# Reviewing a minibinder interface on a Bacteroidota phosphohydrolase

The target is a phosphohydrolase from Bacteroidota, and the sequence used here may cover just one domain of it.

Target sequence: MILKATEFAANKHRGQFRKGNLNTPYINHPIKVAYILERAGINDEEVLAAAILHDVIEDTDVTYSDIKNIFNERVADVVLEVSDDKELTKDERKDRQVKNAPRLSYEAKLIRIADKICNIQDVCGKDVPDWSYERKYEYLEWAKNVVDQIAGTHEVLENLFYDEHRWGRLKI

The binder is a 75-residue miniprotein.

Starting design: MELSPEEERLAREYFRIVYYLYNNPPDLELERREDELEDELRRRLGKTVSRNFVYDPEEDRVYPVNSEEYKRKFL

The site combines loops and helices, taking in the target's stretches from Arg14 to Tyr26, Ile57 to Thr60, Lys86 to Arg93 and Pro129 to Glu138. Nothing here has been measured: structures and outcomes alike come from a prediction model. Each candidate carries several swaps and is compared with the working design, the best one up to that point.

## The middle of helix 2 and surrounding positions

Once p.Glu34Leu/p.Arg42Lys is introduced, the binder is predicted to become a much weaker binder. In the starting design, Glu34 forms salt bridges with the target's Lys19 and Arg135, while Arg42 pairs with the target's Glu58 and lies near its Lys86 and Arg93. Lysine preserves the charge at 42, whereas leucine removes the charge at 34, making it the likelier culprit. The model cannot place this candidate reliably, so its new contacts are unknown and the starting design stays.

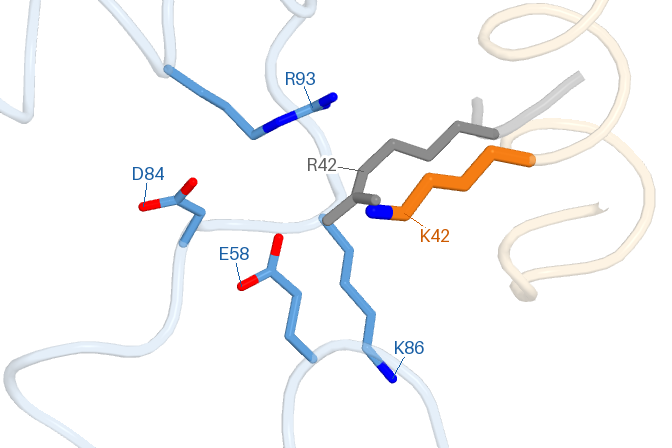
The p.Arg42Lys swap near the target's Glu58, Lys86 and Arg93, with the old side chain in gray, the new one in orange and target residues in blue. Dashes in these pictures mark polar contacts in a single prediction; only those that persist from model to model count as bonds in the text.

The predicted grip of the p.Glu34Tyr/p.Asp35Trp/p.Thr48Asn variant loosens sharply. The binder's Asp35 normally shares the target's Arg135 with Glu34 and also pairs with the target's Lys90, while its Thr48 hydrogen-bonds to the target's Asp59. No dependable bound structure emerges. Aromatic rings can lie against basic side chains, but here they probably make poor substitutes for neighbouring negative charges.

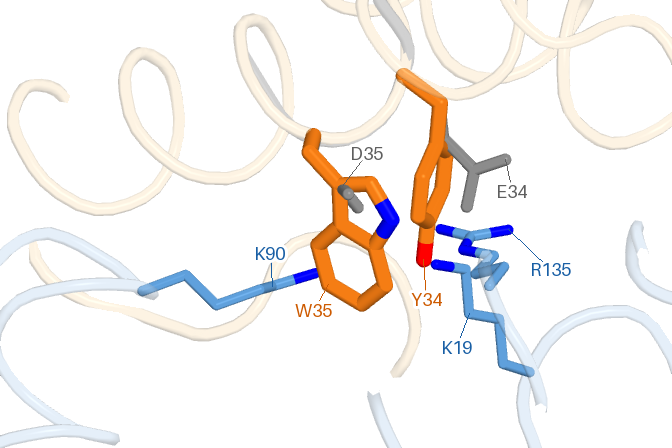
The p.Glu34Tyr and p.Asp35Trp swaps, overlaid on the earlier design's pose, with the target's Lys19, Lys90 and Arg135.

The p.Tyr14Gln/p.Glu34Arg/p.Tyr70Met candidate is worth a look for its predicted effect, which is to impair binding severely. The binder's Tyr14 only grazes the target's Lys19, and its Tyr70 only grazes the target's Gly15 and Phe17. Arginine at 34, however, brings a positive charge to a spot flanked by the target's Lys19 and Arg135. Repulsion is a reasonable inference, though the docking is too uncertain to show it.

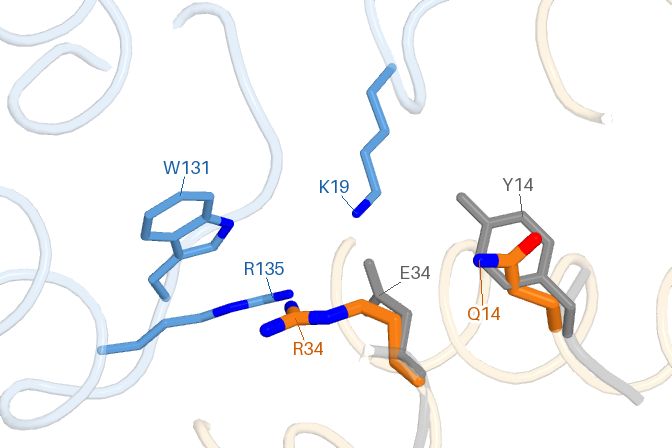
The p.Tyr14Gln and p.Glu34Arg swaps, superimposed on the earlier design's pose, with the target's Lys19, Trp131 and Arg135.

With p.Glu34Gly/p.Val54Met in place, the binder is expected to bind far more weakly. Val54, on a binder strand, makes only marginal contact with the target's Leu22. Glycine at 34 removes the salt-bridging side chain altogether and tends to destabilize a helix. The model finds no convincing placement, and its failure with so small a residue suggests that bulk at 34 is not the whole problem.

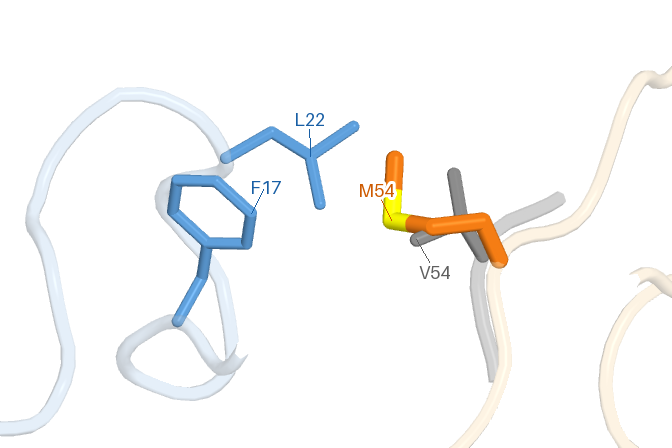
The p.Val54Met swap beside the target's Phe17 and Leu22.

The modelled grip of the p.Glu34Tyr/p.Gly46Tyr/p.Tyr70Leu variant loosens. The binder's Gly46 skims the target's Lys86, and Tyr70 is similarly peripheral, so the clearest loss is again the charge at 34. The drop is smaller than for the earlier Tyr34 candidate, but with the binding mode unresolved, the contacts cannot say why.

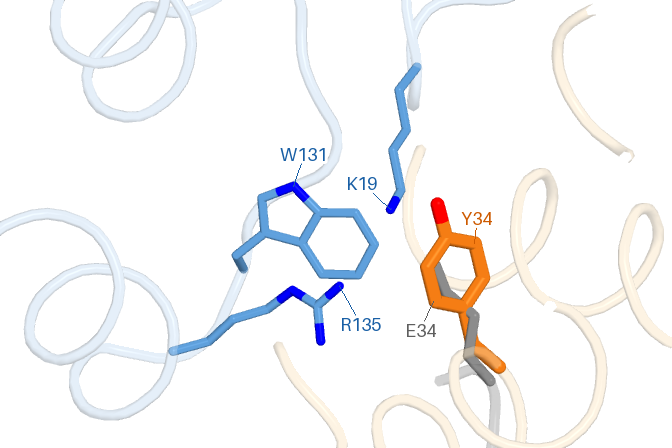
The p.Glu34Tyr swap among the target's Lys19, Trp131 and Arg135.

## The loop after helix 2 and its neighbours

The p.Tyr22Val/p.Arg51Trp candidate merits a look for what the model predicts: impaired binding. The binder's Tyr22 rests on the target's Gly20 and Pro129. Its Arg51 lies against the target's Gln16, hydrogen-bonds to Tyr26 and forms a salt bridge with Asp59. Valine offers less packing surface, and tryptophan cannot supply the charge pairing. Either could matter, and there is no trustworthy complex to tell them apart.

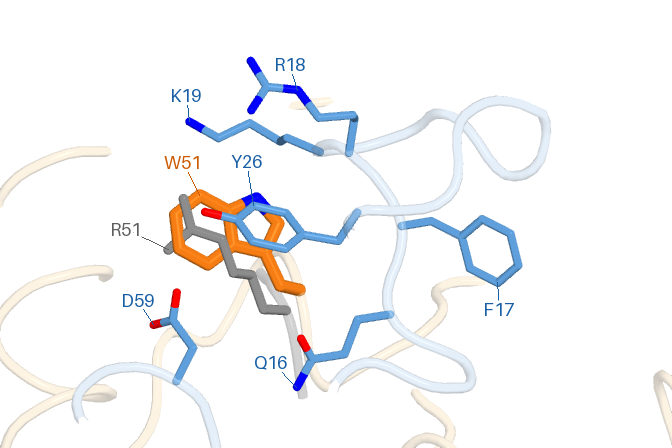
The p.Arg51Trp swap with the target's Gln16, Arg18, Tyr26 and Asp59.

Once p.Arg43Ile/p.Thr48Asn is introduced, the binder is predicted to hold more tightly. Its Arg43 has no consistent partner, whereas Ile43 brushes the target's Glu87 and Thr89. At 48, the hydrogen bond to the target's Asp59 gives way to a slight touch. These contacts hardly explain the gain, although shedding a positive charge near the target's Lys86 and Lys90 may help. Both swaps enter the working design.

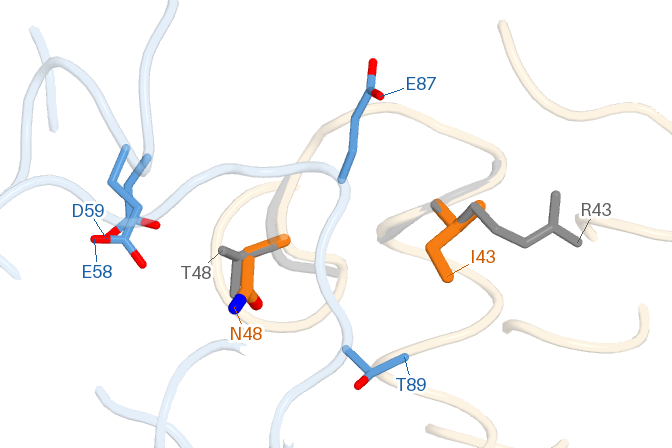
The p.Arg43Ile and p.Thr48Asn swaps near the target's Glu58, Asp59, Glu87 and Thr89.

The computed grip of the p.Glu38Asp/p.Ser50Lys/p.Asn52His variant slackens. The binder's Glu38 bridges the target's Lys19 and Lys90, its Ser50 sits against that same Lys19, and its Asn52 lightly meets the target's Gln16 and Asp59. Aspartate may be too short to span the lysines, and Lys50 would put like charges side by side. Both explanations remain tentative because the candidate has no reliable placement.

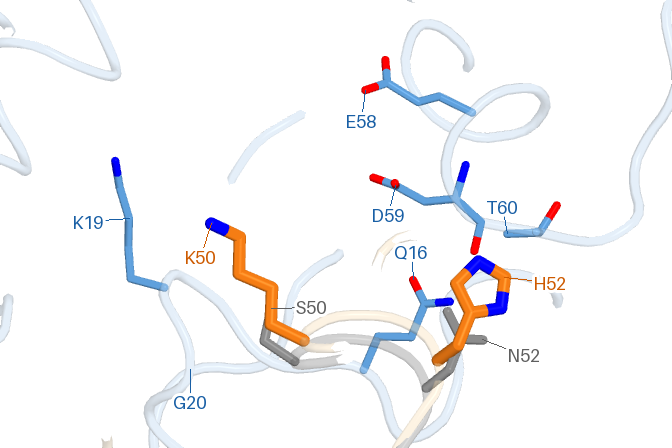
The p.Ser50Lys and p.Asn52His swaps with the target's Gln16, Lys19 and Asp59.

The p.Glu31Leu/p.Arg51Lys candidate deserves a look for its modelled effect, a steep decline in binding. The binder's Glu31 hydrogen-bonds to both the backbone and side chain of the target's Ser132, which a leucine side chain cannot do. Lysine at 51 keeps a charge for the target's Asp59 but lacks arginine's broad, flat tip. The complex is left undefined, and neither swap can be blamed alone.

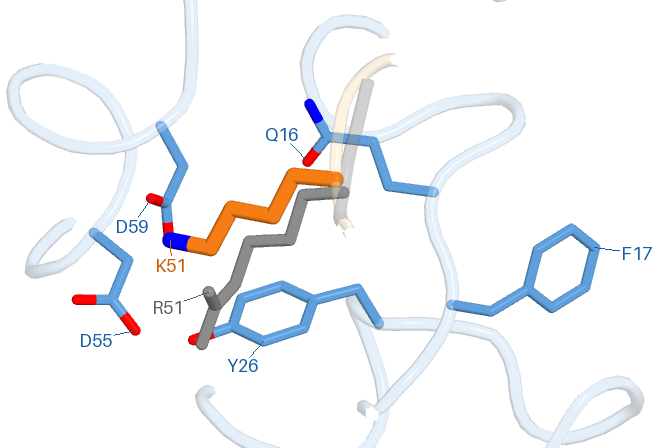
The p.Arg51Lys swap, laid over the earlier design's pose, with the target's Gln16, Tyr26 and Asp59.

After p.Asp39Gln/p.Arg51Gln/p.Val65Asn, the binder is predicted to be much weaker. Its Asp39 normally pairs with the target's Arg93 and accepts a hydrogen bond from the Lys90 backbone, while its Val65 covers the target's Gly15. The swaps neutralize both Asp39 and Arg51 and turn a nonpolar contact polar. The model settles on no clear arrangement, plausibly because separate anchors are weakened together.

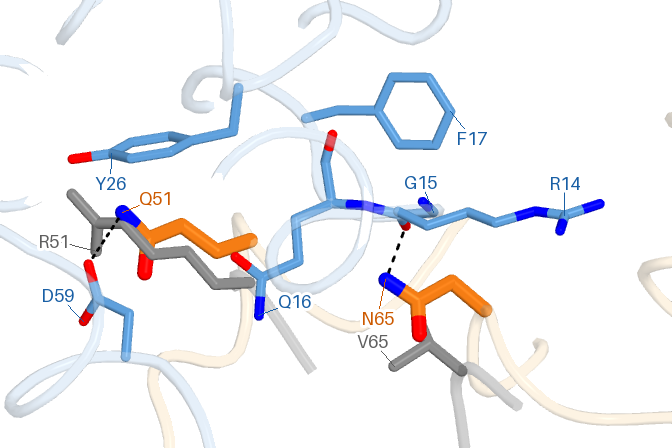
The p.Arg51Gln and p.Val65Asn swaps near the target's Gly15, Gln16, Tyr26 and Asp59.

## Along helix 2 and the turn before it

The predicted grip of the p.Glu34Gln/p.Asp35Glu variant loosens greatly. In the working design, the binder's Glu34 and Asp35 both engage the target's Lys19 and Arg135, and Asp35 also reaches its Lys90. Glutamine keeps the shape at 34 without the charge, while glutamate keeps the charge at 35 with extra length. Even these mild swaps leave the docking uncertain. Every replacement of Glu34 so far removes its negative charge and accompanies a decline, which implicates that charge, although none is tested alone.

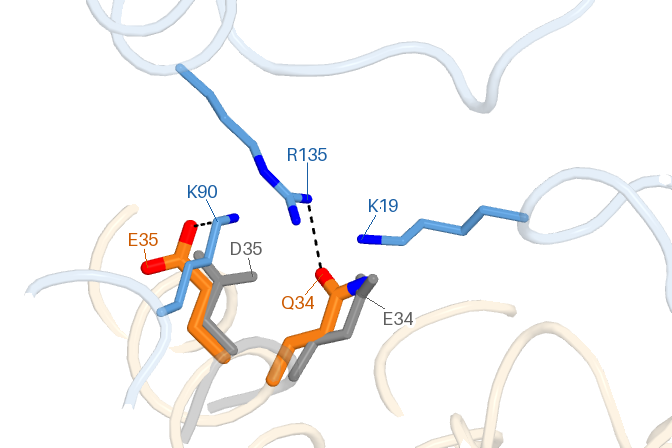
The p.Glu34Gln and p.Asp35Glu swaps, overlaid on the earlier design's pose, with the target's Lys19, Lys90 and Arg135.

The p.Tyr22Val/p.Arg42Glu candidate is worth a look for its predicted effect, which leaves binding about where it is. Val22 retains the contacts with the target's Gly20 and Pro129, casting suspicion on Trp51 in the earlier Val22 candidate. Glu42 gives up arginine's pairing with the target's Glu58 and forms salt bridges with its Lys86 and Arg93. The binder's Ile43, Lys47 and Asn52 pick up contacts, while its Glu34 stops packing against the target's Lys19. Gains and losses appear to balance, and the working design stands.

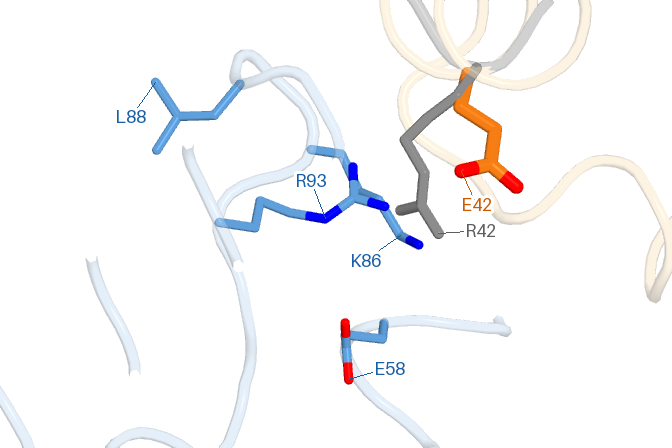
The p.Arg42Glu swap with the target's Glu58, Lys86, Leu88 and Arg93.

Once p.Leu28Met/p.Arg42Glu is introduced, the binder is predicted to be neither tighter nor weaker. Met28 leans on the target's Glu134 just as leucine does, and Glu42 again pairs with the target's Lys86 and Arg93. The binder's Asn52 gains a hydrogen bond to the target's Asp59 backbone, but its Glu31 and Glu34 lose packing on the target's Ser132 and Lys19, respectively. The charge reversal again looks tolerable without bringing a net benefit, and neither swap is kept.

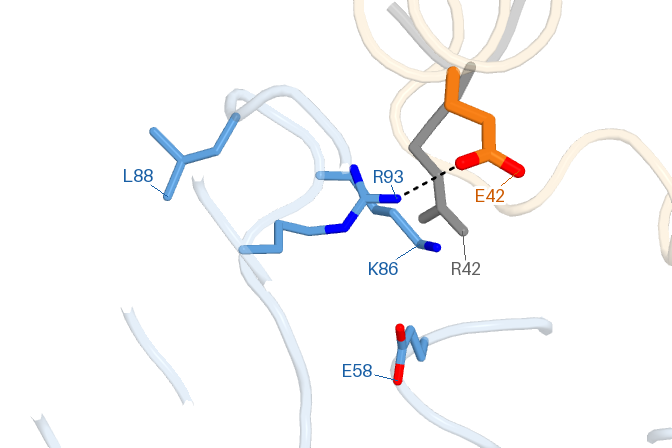
The p.Arg42Glu swap in this candidate, beside the target's Glu58, Lys86 and Arg93.

The modelled grip of the p.Asp35Tyr/p.Leu75Trp variant weakens. Tyr35 lies against the target's Lys90 and hydrogen-bonds to its Asp91, but forfeits the salt bridges to Lys19, Lys90 and Arg135. Trp75 turns a glancing contact with the target's Arg14 into real packing, while the binder's Glu34 and Arg42 lose some of theirs. The added aromatic surface apparently does not repay the lost charge pairing.

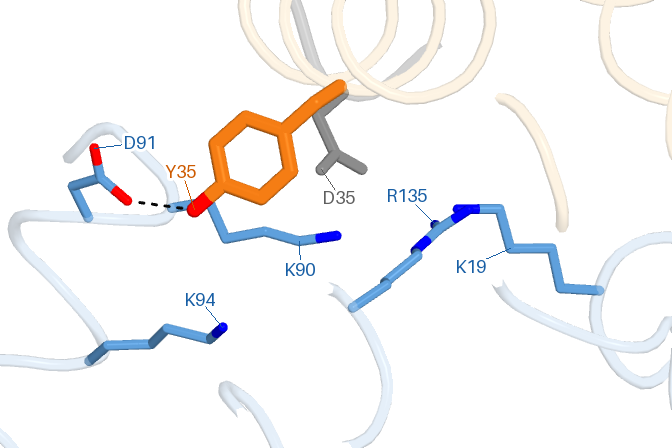
The p.Asp35Tyr swap with the target's Lys19, Lys90, Asp91 and Arg135.

The p.Pro26Val/p.Leu28Gln candidate merits a look for its computed effect: poorer binding. The binder's Pro26 nestles against the target's Asp130, Trp131 and Ser132, whereas valine keeps only Ser132. Gln28 merely skirts the target's Ser132 and Glu134, giving up leucine's packing on the latter. The binder's Glu31 gains a salt bridge to the target's Arg135, but this seems insufficient to offset the thinner packing and perhaps a more flexible turn.

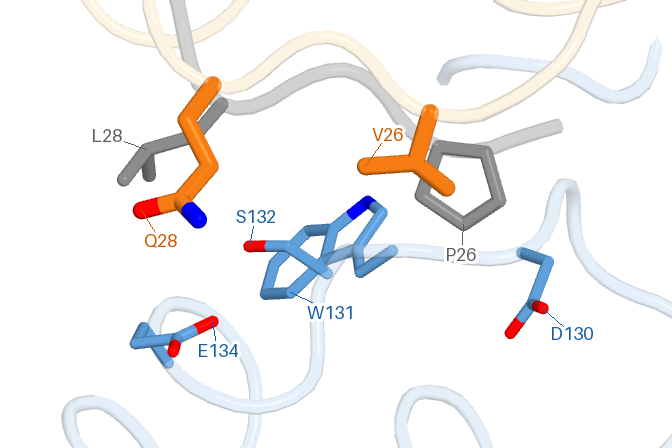
The p.Pro26Val and p.Leu28Gln swaps against the target's Asp130, Trp131, Ser132 and Glu134.

## The helix 2 junction and the periphery

With p.Arg42Glu/p.Asn48Thr/p.Val54Asn introduced, the binder is expected to bind more tightly. Glu42 pairs with the target's Lys86 and Arg93, replacing an arginine that sits close to Arg93's like charge. Thr48, the starting residue restored, hydrogen-bonds to the target's Asp59, Lys86 and Glu58 backbone. Asn54, like the valine it replaces, just grazes the target's Gly15. The binder's Ile43 settles onto the target's Leu88 and Thr89, and its Lys47 bonds to the Thr60 backbone, although Glu34 loses packing on the target's Lys19.

Since the earlier Glu42 candidates only break even, the gain may come from Thr48 or from the combination. That would also point to Ile43 as the useful half of its original pair. All three swaps pass into the working design.

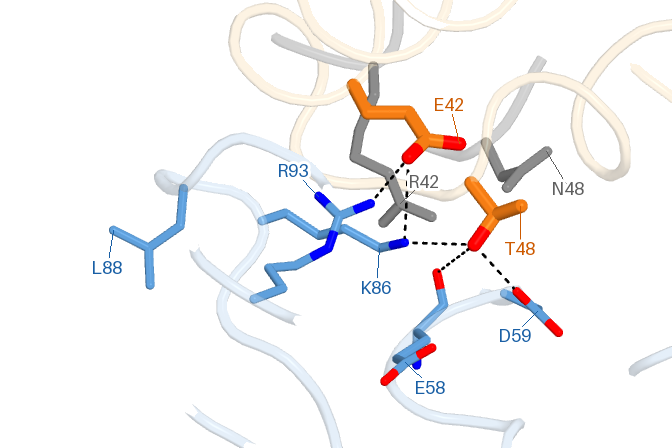
The p.Arg42Glu and p.Asn48Thr swaps with the target's Glu58, Asp59, Lys86 and Arg93.

The predicted grip of the p.Tyr19Asp/p.Leu75Gln variant tightens. Neither binder position makes a persistent contact with the target before or after, so contacts do not explain the result. Extra negative charge or less exposed hydrophobic surface might help, but that is conjecture. Both swaps are kept.

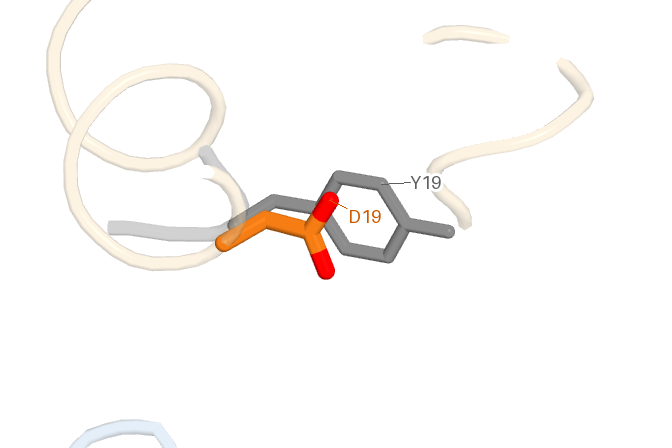
The p.Tyr19Asp swap, with no target residue near enough to be drawn.

## The assembled interface

This last candidate is the best overall. It is predicted to bind far better than the start, with a confidently modelled interface, and carries p.Tyr19Asp/p.Arg42Glu/p.Arg43Ile/p.Val54Asn/p.Leu75Gln.

Final design: MELSPEEERLAREYFRIVDYLYNNPPDLELERREDELEDELEIRLGKTVSRNFNYDPEEDRVYPVNSEEYKRKFQ

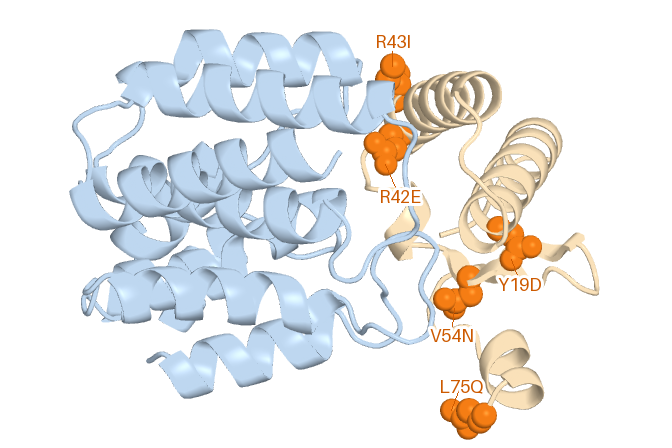
The whole final complex, with the target in pale blue, the binder in pale orange and side chains that differ from the start as orange spheres.

The predictions favor an acidic face on binder helix 2. Glu34, Asp35 and Glu38 together meet the target's Lys19, Lys90 and Arg135, with Glu34 the best-supported requirement. At the edges, the binder's Glu31 hydrogen-bonds to the target's Ser132, and its Asp39 to the target's Lys90 backbone. Glutamate at 42 suits the target's Lys86 and Arg93, though it accompanies a gain only alongside Thr48 and Asn54.

Beyond that face, the model favors arginine at binder position 51 for the target's Asp59, and threonine at 48, alongside Glu42, for hydrogen bonds nearby. It also favors nonpolar packing from the binder's Ile43 on the target's Leu88, Pro26 on the target's Trp131, and leucine or methionine at 28 on the target's Glu134. Binder position 22 appears to accept either tyrosine or valine.

The predictions argue against removing or reversing the charge at 34, putting aromatics at 35, replacing Arg51, or thinning the packing at 26 and 28. Because the swaps come in groups, these preferences remain inferences about each position.